The starting design is a 118-residue nanobody with no reliably predicted position on its target, the RNA-binding protein KhpA from Chlamydiota.

Target sequence: MKEFIEYLVKNLVEDPQSVSVNCYEGEPGVIVEIRVSQGDVGKVVGRKGMTIKALRTIASMVCARLGLKVRLELIE

Starting nanobody: EVQLQESGGGLVQAGGSLRLSCAASGSTISNYVLGWYRQAPGKQREVVAVIDTDGNAFYVDSVKGRFTISRDNAKNTVYLQMNSLKPEDTAVYYCNVRLEDDYDYREWGKGTLVTVSS

Predicted structure:
Amino acid sequence: MKEFIEYLVKNLVEDPQSVSVNCYEGEPGVIVEIRVSQGDVGKVVGRKGMTIKALRTIASMVCARLGLKVRLELIE
Amino acid sequence: EVQLQESGGGLVQAGGSLRLSCAASGSTISNYVLGWYRQAPGKQREVVAVIDTDGNAFYVDSVKGRFTISRDNAKNTVYLQMNSLKPEDTAVYYCNVRLEDDYDYREWGKGTLVTVSS
Repeated sequence: MKEFIEYLVKNLVEDPQSVSVNCYEGEPGVIVEIRVSQGDVGKVVGRKGMTIKALRTIASMVCARLGLKVRLELIE
Repeated sequence: EVQLQESGGGLVQAGGSLRLSCAASGSTISNYVLGWYRQAPGKQREVVAVIDTDGNAFYVDSVKGRFTISRDNAKNTVYLQMNSLKPEDTAVYYCNVRLEDDYDYREWGKGTLVTVSS
């Protein structure tokens, strides 16, 4: 999960070296903490939030196979 | 617009407990995802705990088993019960509200300082 989300976010941003993703697993699910440079927040969110919604959907599909809920938290 | 006010912070000895409260006004919290975040001096803000609209609670590993997030929609308030406090828990704690499907809409409280002495 961590490496996959990192790969996707690094391809969305101008400064991939500032990208950090941490996953915290437990019941009932997983927090995925995403950090990017301040100037790249909009690139992760996307127009009308479409990009971050897509990331959440993908993470939810992976976690659903394990019976887990997921929360993506973009730290600004 | 939702306005948030944290309370309950203070100085406590290691091993002690505190209960943080975050009172919301301007709108009900029933449709919001609620969270507690913290920022230690010289560090980036980090997520601590999140509770969704259905009451499912999520925690980062460093606080799991020690902290409990809860919501009281009738009182328009979110809580963070912090037990077995450690010096590394020292930070300003912020509450946060966010719409489930609108990542652009979120509001932050002003923060409450928690200092844990050894």

All structures and outcomes here are computed rather than measured. Residues are numbered sequentially along each chain, without an antibody scheme. Each variant alters the current lead, the best nanobody so far.

## Variant 1: position 58

Is p.Phe58Ile, at a CDR2 position with no established contacts, a stronger binder than the starting design?

Result: No, it is predicted to be weaker. It has no dependable pose to explain why.

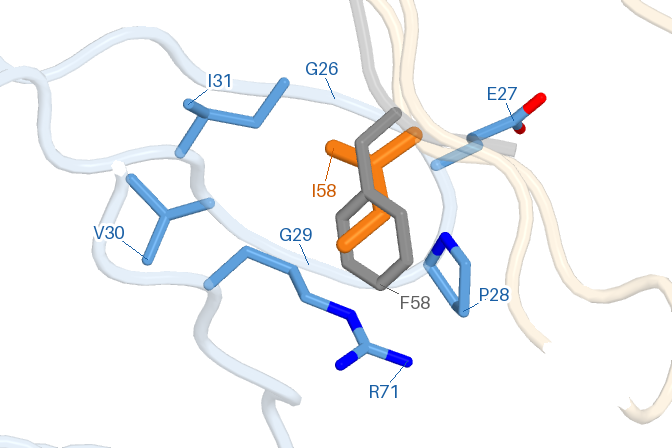
The p.Phe58Ile site, with the old side chain gray, the new one orange and target residues, including Pro28, Ile31 and Arg71, blue. These views use one predicted model apiece and draw its polar contacts as dashes; some don't hold up in repeat predictions, and the text doesn't count them.

## Variant 2: positions 57, 58 and 99

Does binding get worse or better with p.Ala57Pro and p.Phe58Gln in CDR2 plus p.Leu99Asp in CDR3?

Result: Worse, the prediction says. Neither the old nor the new residues can be assigned contacts.

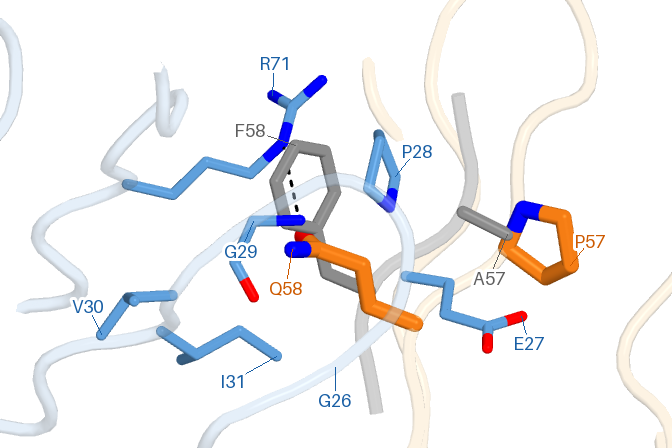
Substitutions p.Phe58Gln and p.Ala57Pro, with target Glu27, Pro28 and Ile31.

## Variant 3: positions 54, 58 and 100

Do p.Asp54Arg and p.Phe58Ile in CDR2, with p.Glu100Arg in CDR3, make the binder less effective?

Result: Yes, modelled binding is less effective. Two charges are reversed, but without a settled pose their role is unknown.

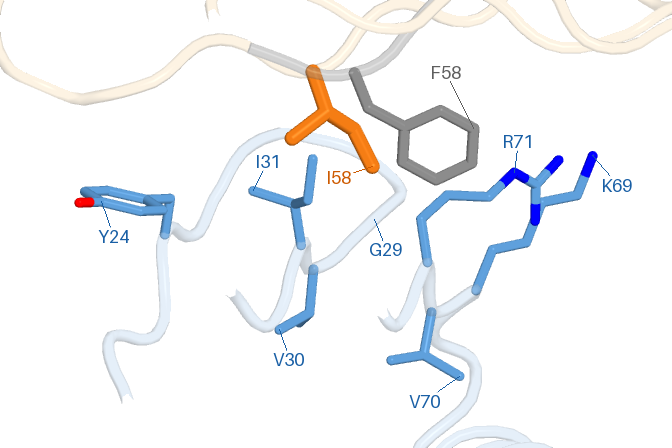
Substitution p.Phe58Ile, with target Tyr24, Ile31 and Arg71.

## Variant 4: position 58

Could p.Phe58Thr, trading the aromatic ring for a small polar side chain, cost the binder some grip?

Result: Yes, the predicted grip loosens. Placement remains too uncertain to suggest a cause.

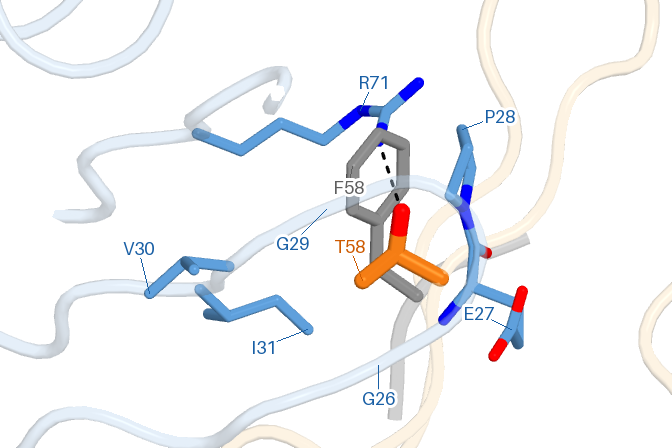
Substitution p.Phe58Thr, with target Pro28, Ile31 and Arg71.

## Variant 5: positions 57, 58 and 98

Is it true that p.Ala57Tyr and p.Phe58Tyr in CDR2, with p.Arg98Gln in CDR3, give poorer binding?

Result: Yes, computed binding is poorer, again with no trustworthy contacts to interpret.

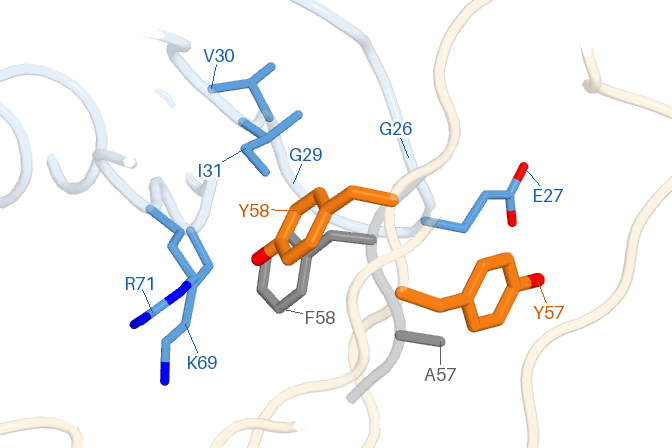
Substitutions p.Phe58Tyr and p.Ala57Tyr, with target Ile31, Lys69 and Arg71.

## Variant 6: positions 58, 59 and 100

Do p.Phe58Thr and p.Tyr59Ala in CDR2, with p.Glu100Leu in CDR3, make a stronger binder?

Result: No, weaker binding is expected. No clear pose emerges, and the starting design remains the current lead.

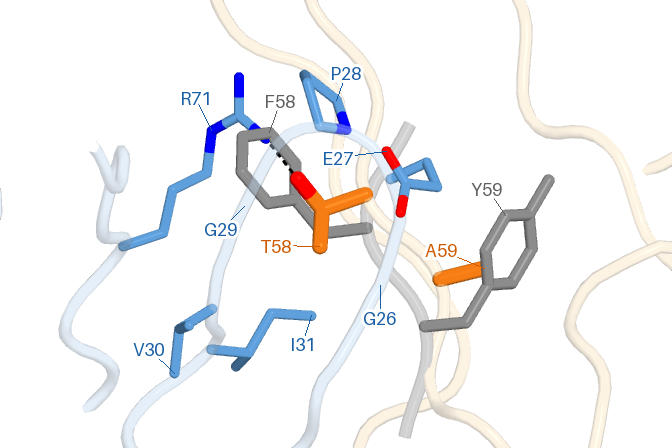
Substitutions p.Phe58Thr and p.Tyr59Ala, with target Glu27, Pro28 and Ile31.

## Variant 7: positions 52, 58 and 103

Does binding get worse or better with p.Asp52Glu and p.Phe58Trp in CDR2 plus p.Tyr103Asn in CDR3?

Result: Better, by prediction, and all three substitutions carry forward.

The nanobody now has a defined pose. Its Trp58 lies against target Pro28, Gly29, Ile31, Lys69, Val70 and Arg71, where a loop meets the strands. Binder Glu52 forms a salt bridge with target Arg71, while binder Asn103 grazes target Val45. This variant alone cannot divide the credit.

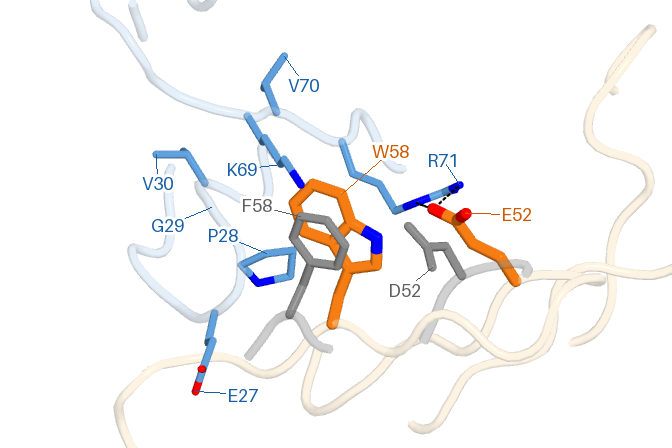
Substitutions p.Phe58Trp and p.Asp52Glu, with target Pro28, Lys69 and Arg71.

## Variant 8: position 58

Binder Trp58 covers that patch of loop and strand. Does reverting it alone, p.Trp58Phe, make the binder less effective?

Result: Yes, it is predicted to be less effective. The pose becomes uncertain again, suggesting that tryptophan's broader double ring helps anchor the nanobody.

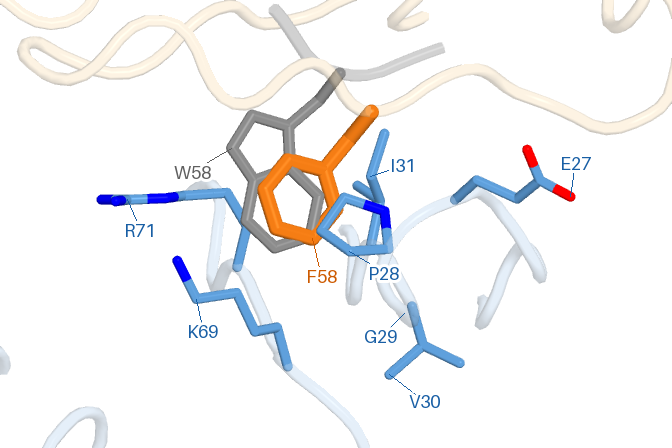
Substitution p.Trp58Phe, with target Pro28, Ile31 and Arg71.

## Variant 9: positions 50, 52 and 104

Binder Val50 and Glu52 in CDR2 both contact target Arg71, and Asp104 in CDR3 brushes target Val45. Could p.Val50Tyr, p.Glu52Asp and p.Asp104Val cost some grip?

Result: Yes, the modelled grip loosens greatly. No reliable pose survives. Tyrosine might crowd the interface, but its effect is not isolated.

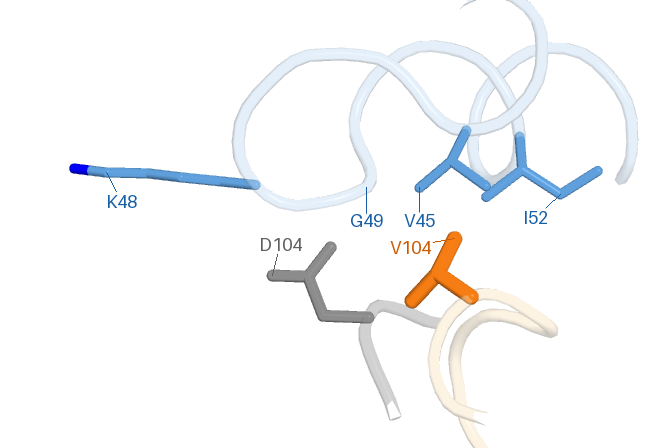
Substitution p.Asp104Val, overlaid on the earlier design's pose, with target Val45, Lys48 and Ile52.

## Variant 10: positions 52, 58 and 103

Binder Glu52 pairs with target Arg71, Trp58 covers the adjoining patch, and Asn103 skims target Val45. Is it true that p.Glu52Asp, p.Trp58Gly and p.Asn103Tyr give poorer binding?

Result: Yes, computed binding is far poorer. The pose is unresolved. Glycine leaves no side chain for packing, a plausible cause, though the other substitutions may contribute.

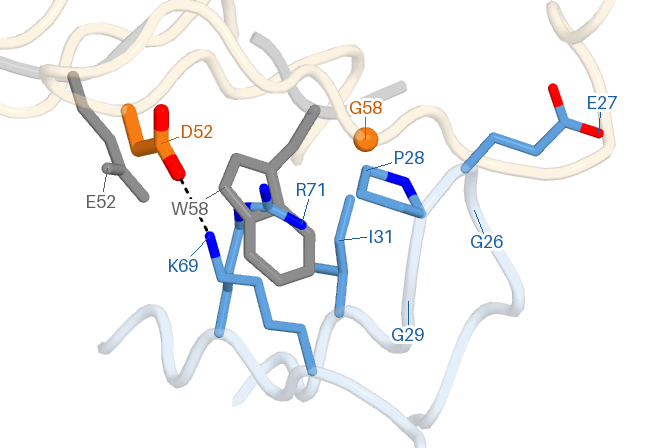
Substitutions p.Trp58Gly and p.Glu52Asp, with target Pro28, Ile31 and Arg71.

## Variant 11: position 100

Glu100 in CDR3 forms salt bridges with target Arg56 and Arg71. Is p.Glu100Pro a stronger binder than the current lead?

Result: No, it is predicted to be weaker. Proline only grazes Arg56, and losing the negative charge between the two arginines probably accounts for the decline.

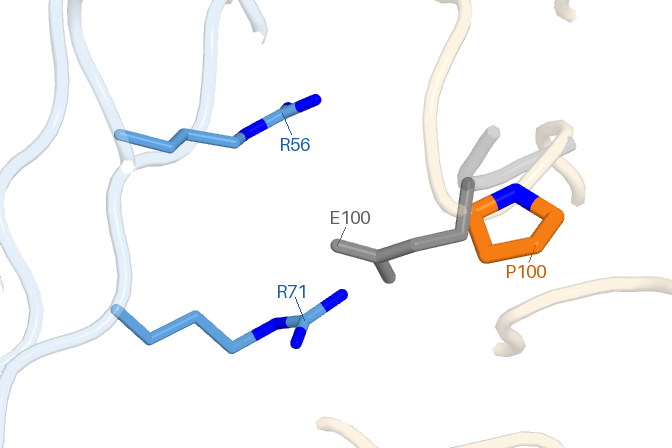
Substitution p.Glu100Pro, with target Arg56 and Arg71.

## Variant 12: position 50

Binder Val50 rests against target Arg71. Does binding get worse or better with p.Val50Leu?

Result: Far better, by prediction, and this becomes the current lead.

Leu50 contacts target Ile31 and Glu73, so its longer side chain probably fits the surface of the strands more snugly. Binder Gln44 gains a hydrogen bond to target Asn22. Binder Glu52 loses its salt bridge to target Arg71, which suggests that pairing is dispensable.

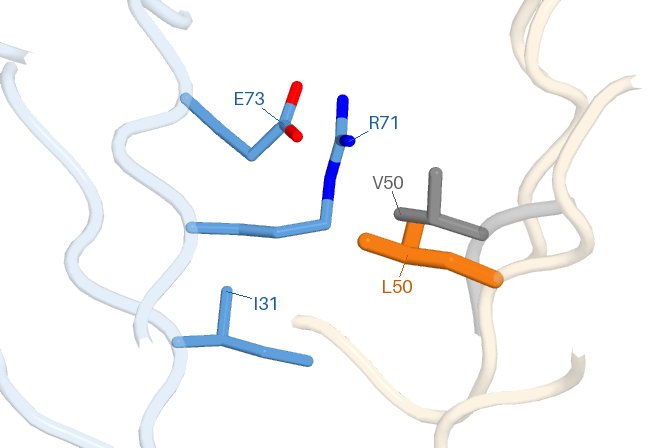
Substitution p.Val50Leu, with target Ile31, Arg71 and Glu73.

## Variant 13: position 106

Arg106 in CDR3 lies against target Leu74 and hydrogen-bonds to its backbone. Does p.Arg106Met make the binder less effective?

Result: No, modelled binding is more effective, and the substitution is kept.

Met106 settles against target Ile75 and Glu76, while binder Trp108 loses contact with Ile75. A flexible nonpolar chain may suit this end of the target better than a charged one.

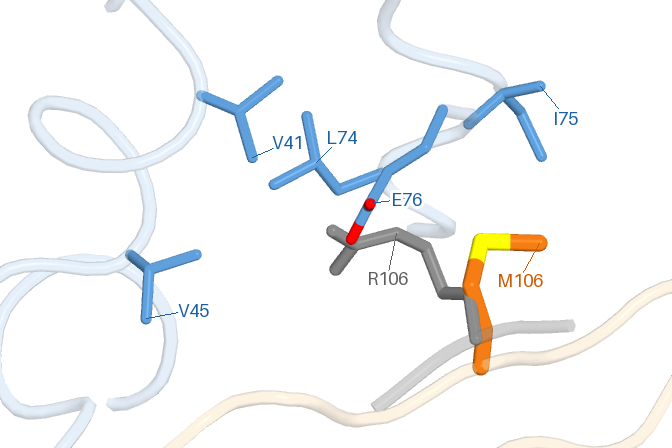
Substitution p.Arg106Met, with target Leu74, Ile75 and Glu76.

## Variant 14: positions 50, 98 and 104

Binder Leu50 contacts target Ile31 and Glu73. Binder Arg98, though near the target's like-charged Arg56, pairs with Glu73 and hydrogen-bonds to the Leu74 backbone. Binder Asp104 touches target Val45 and Ile52 and forms a salt bridge with Arg56. Could p.Leu50Phe, p.Arg98Val and p.Asp104Tyr cost some grip?

Result: Yes, the predicted grip loosens sharply.

Phe50 adds contact with target Arg71. Tyr104 meets target Val41, Val45, Leu74 and Glu76 and hydrogen-bonds to the Leu74 backbone, but Val98 finds no stable partner. The lost salt bridges, along with packing lost at binder Val33, Val47 and Glu100, probably outweigh the gains. No single substitution can be blamed.

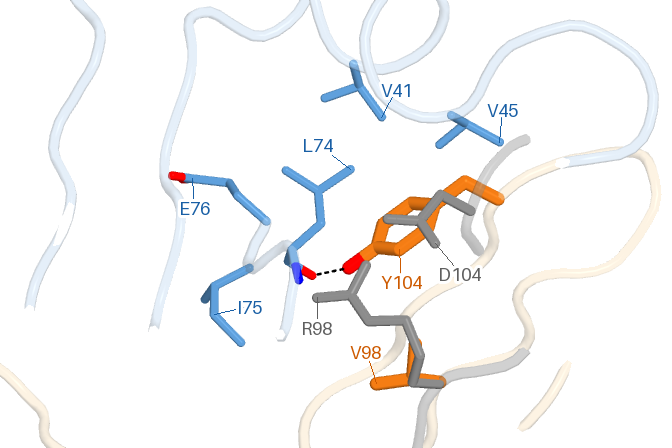
Substitutions p.Asp104Tyr and p.Arg98Val, with the old binder overlaid on the new pose, beside target Val45, Leu74 and Glu76.

## Variant 15: positions 52, 58 and 106

Binder Glu52 now hardly reaches target Arg71, Trp58 covers its patch, and Met106 contacts target Ile75 and Glu76. Is it true that p.Glu52Asp, p.Trp58Phe and p.Met106Arg give poorer binding?

Result: Yes, computed binding is far poorer.

The pose shifts, with Phe58 keeping much of the patch. Asp52 forms a salt bridge with target Arg71, and Arg106 forms one with target Glu73 but approaches the target's positive Arg56. The decline fits the earlier single-substitution preferences for Trp58 and Met106.

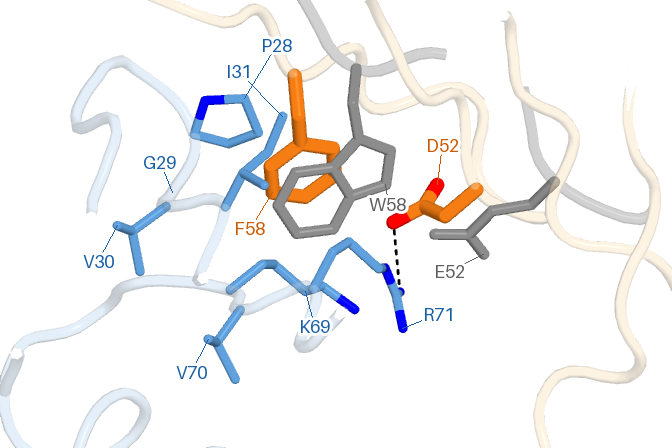
Substitutions p.Trp58Phe and p.Glu52Asp, with target Pro28, Ile31 and Arg71.

## Variant 16: position 106

Binder Met106 lies along target Ile75 and Glu76. Is p.Met106Leu a stronger binder than the current lead?

Result: No, it is predicted to be far weaker.

Leucine only brushes target Leu74 and Ile75. Binder Glu100 loses its packing and salt bridge with target Arg56, although binder Glu52 regains its bridge to target Arg71. Being nonpolar is apparently not enough here, and methionine's unbranched reach may matter.

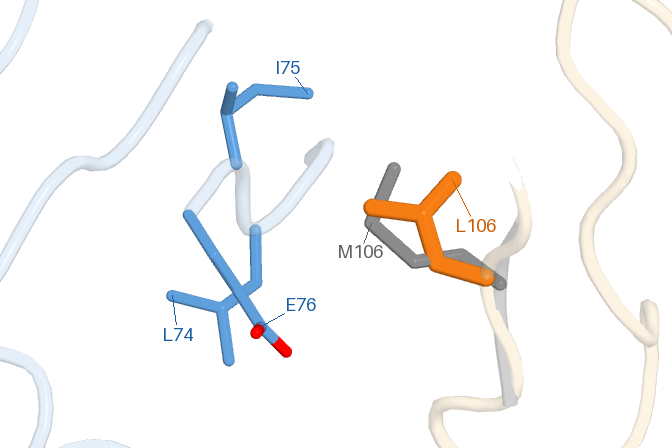
Substitution p.Met106Leu, with target Leu74, Ile75 and Glu76.

## What KhpA wants from a binder

The best design is variant 13, carrying p.Val50Leu, p.Asp52Glu, p.Phe58Trp, p.Tyr103Asn and p.Arg106Met. Its interface is confidently modelled, and its predicted binding is far better than the starting design's.

Final sequence: EVQLQESGGGLVQAGGSLRLSCAASGSTISNYVLGWYRQAPGKQREVVALIETDGNAWYVDSVKGRFTISRDNAKNTVYLQMNSLKPEDTAVYYCNVRLEDDNDYMEWGKGTLVTVSS

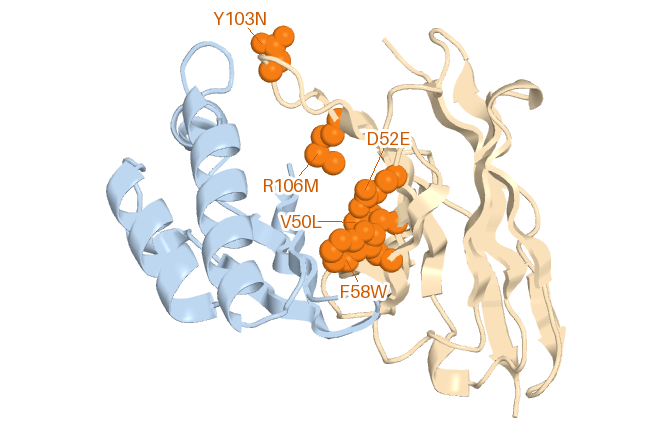
The final complex, with the target pale blue, the binder pale orange and side chains that differ from the start as orange spheres.

The predictions favor three well-fitted nonpolar side chains on the binder: a broad tryptophan at 58 against the target's loop and strands, leucine at 50 over target Ile31 and Glu73, and a flexible methionine at 106 beside target Ile75. Binder Glu52 and Asn103 are never tested alone, so their value is uncertain.

They also favor complementary charges in CDR3, most clearly Glu100 between target Arg56 and Arg71. Binder Arg98 and Asp104, facing target Glu73 and Arg56 respectively, look worth keeping, though they only change together. The nanobody's framework adds untested contacts, including Val47 against target Tyr24, Ile31 and Glu33, and Lys64 paired with target Glu27.

The predictions argue against smaller residues at 58, proline at 100, leucine or arginine at 106, and trading the CDR3 salt bridges for extra packing.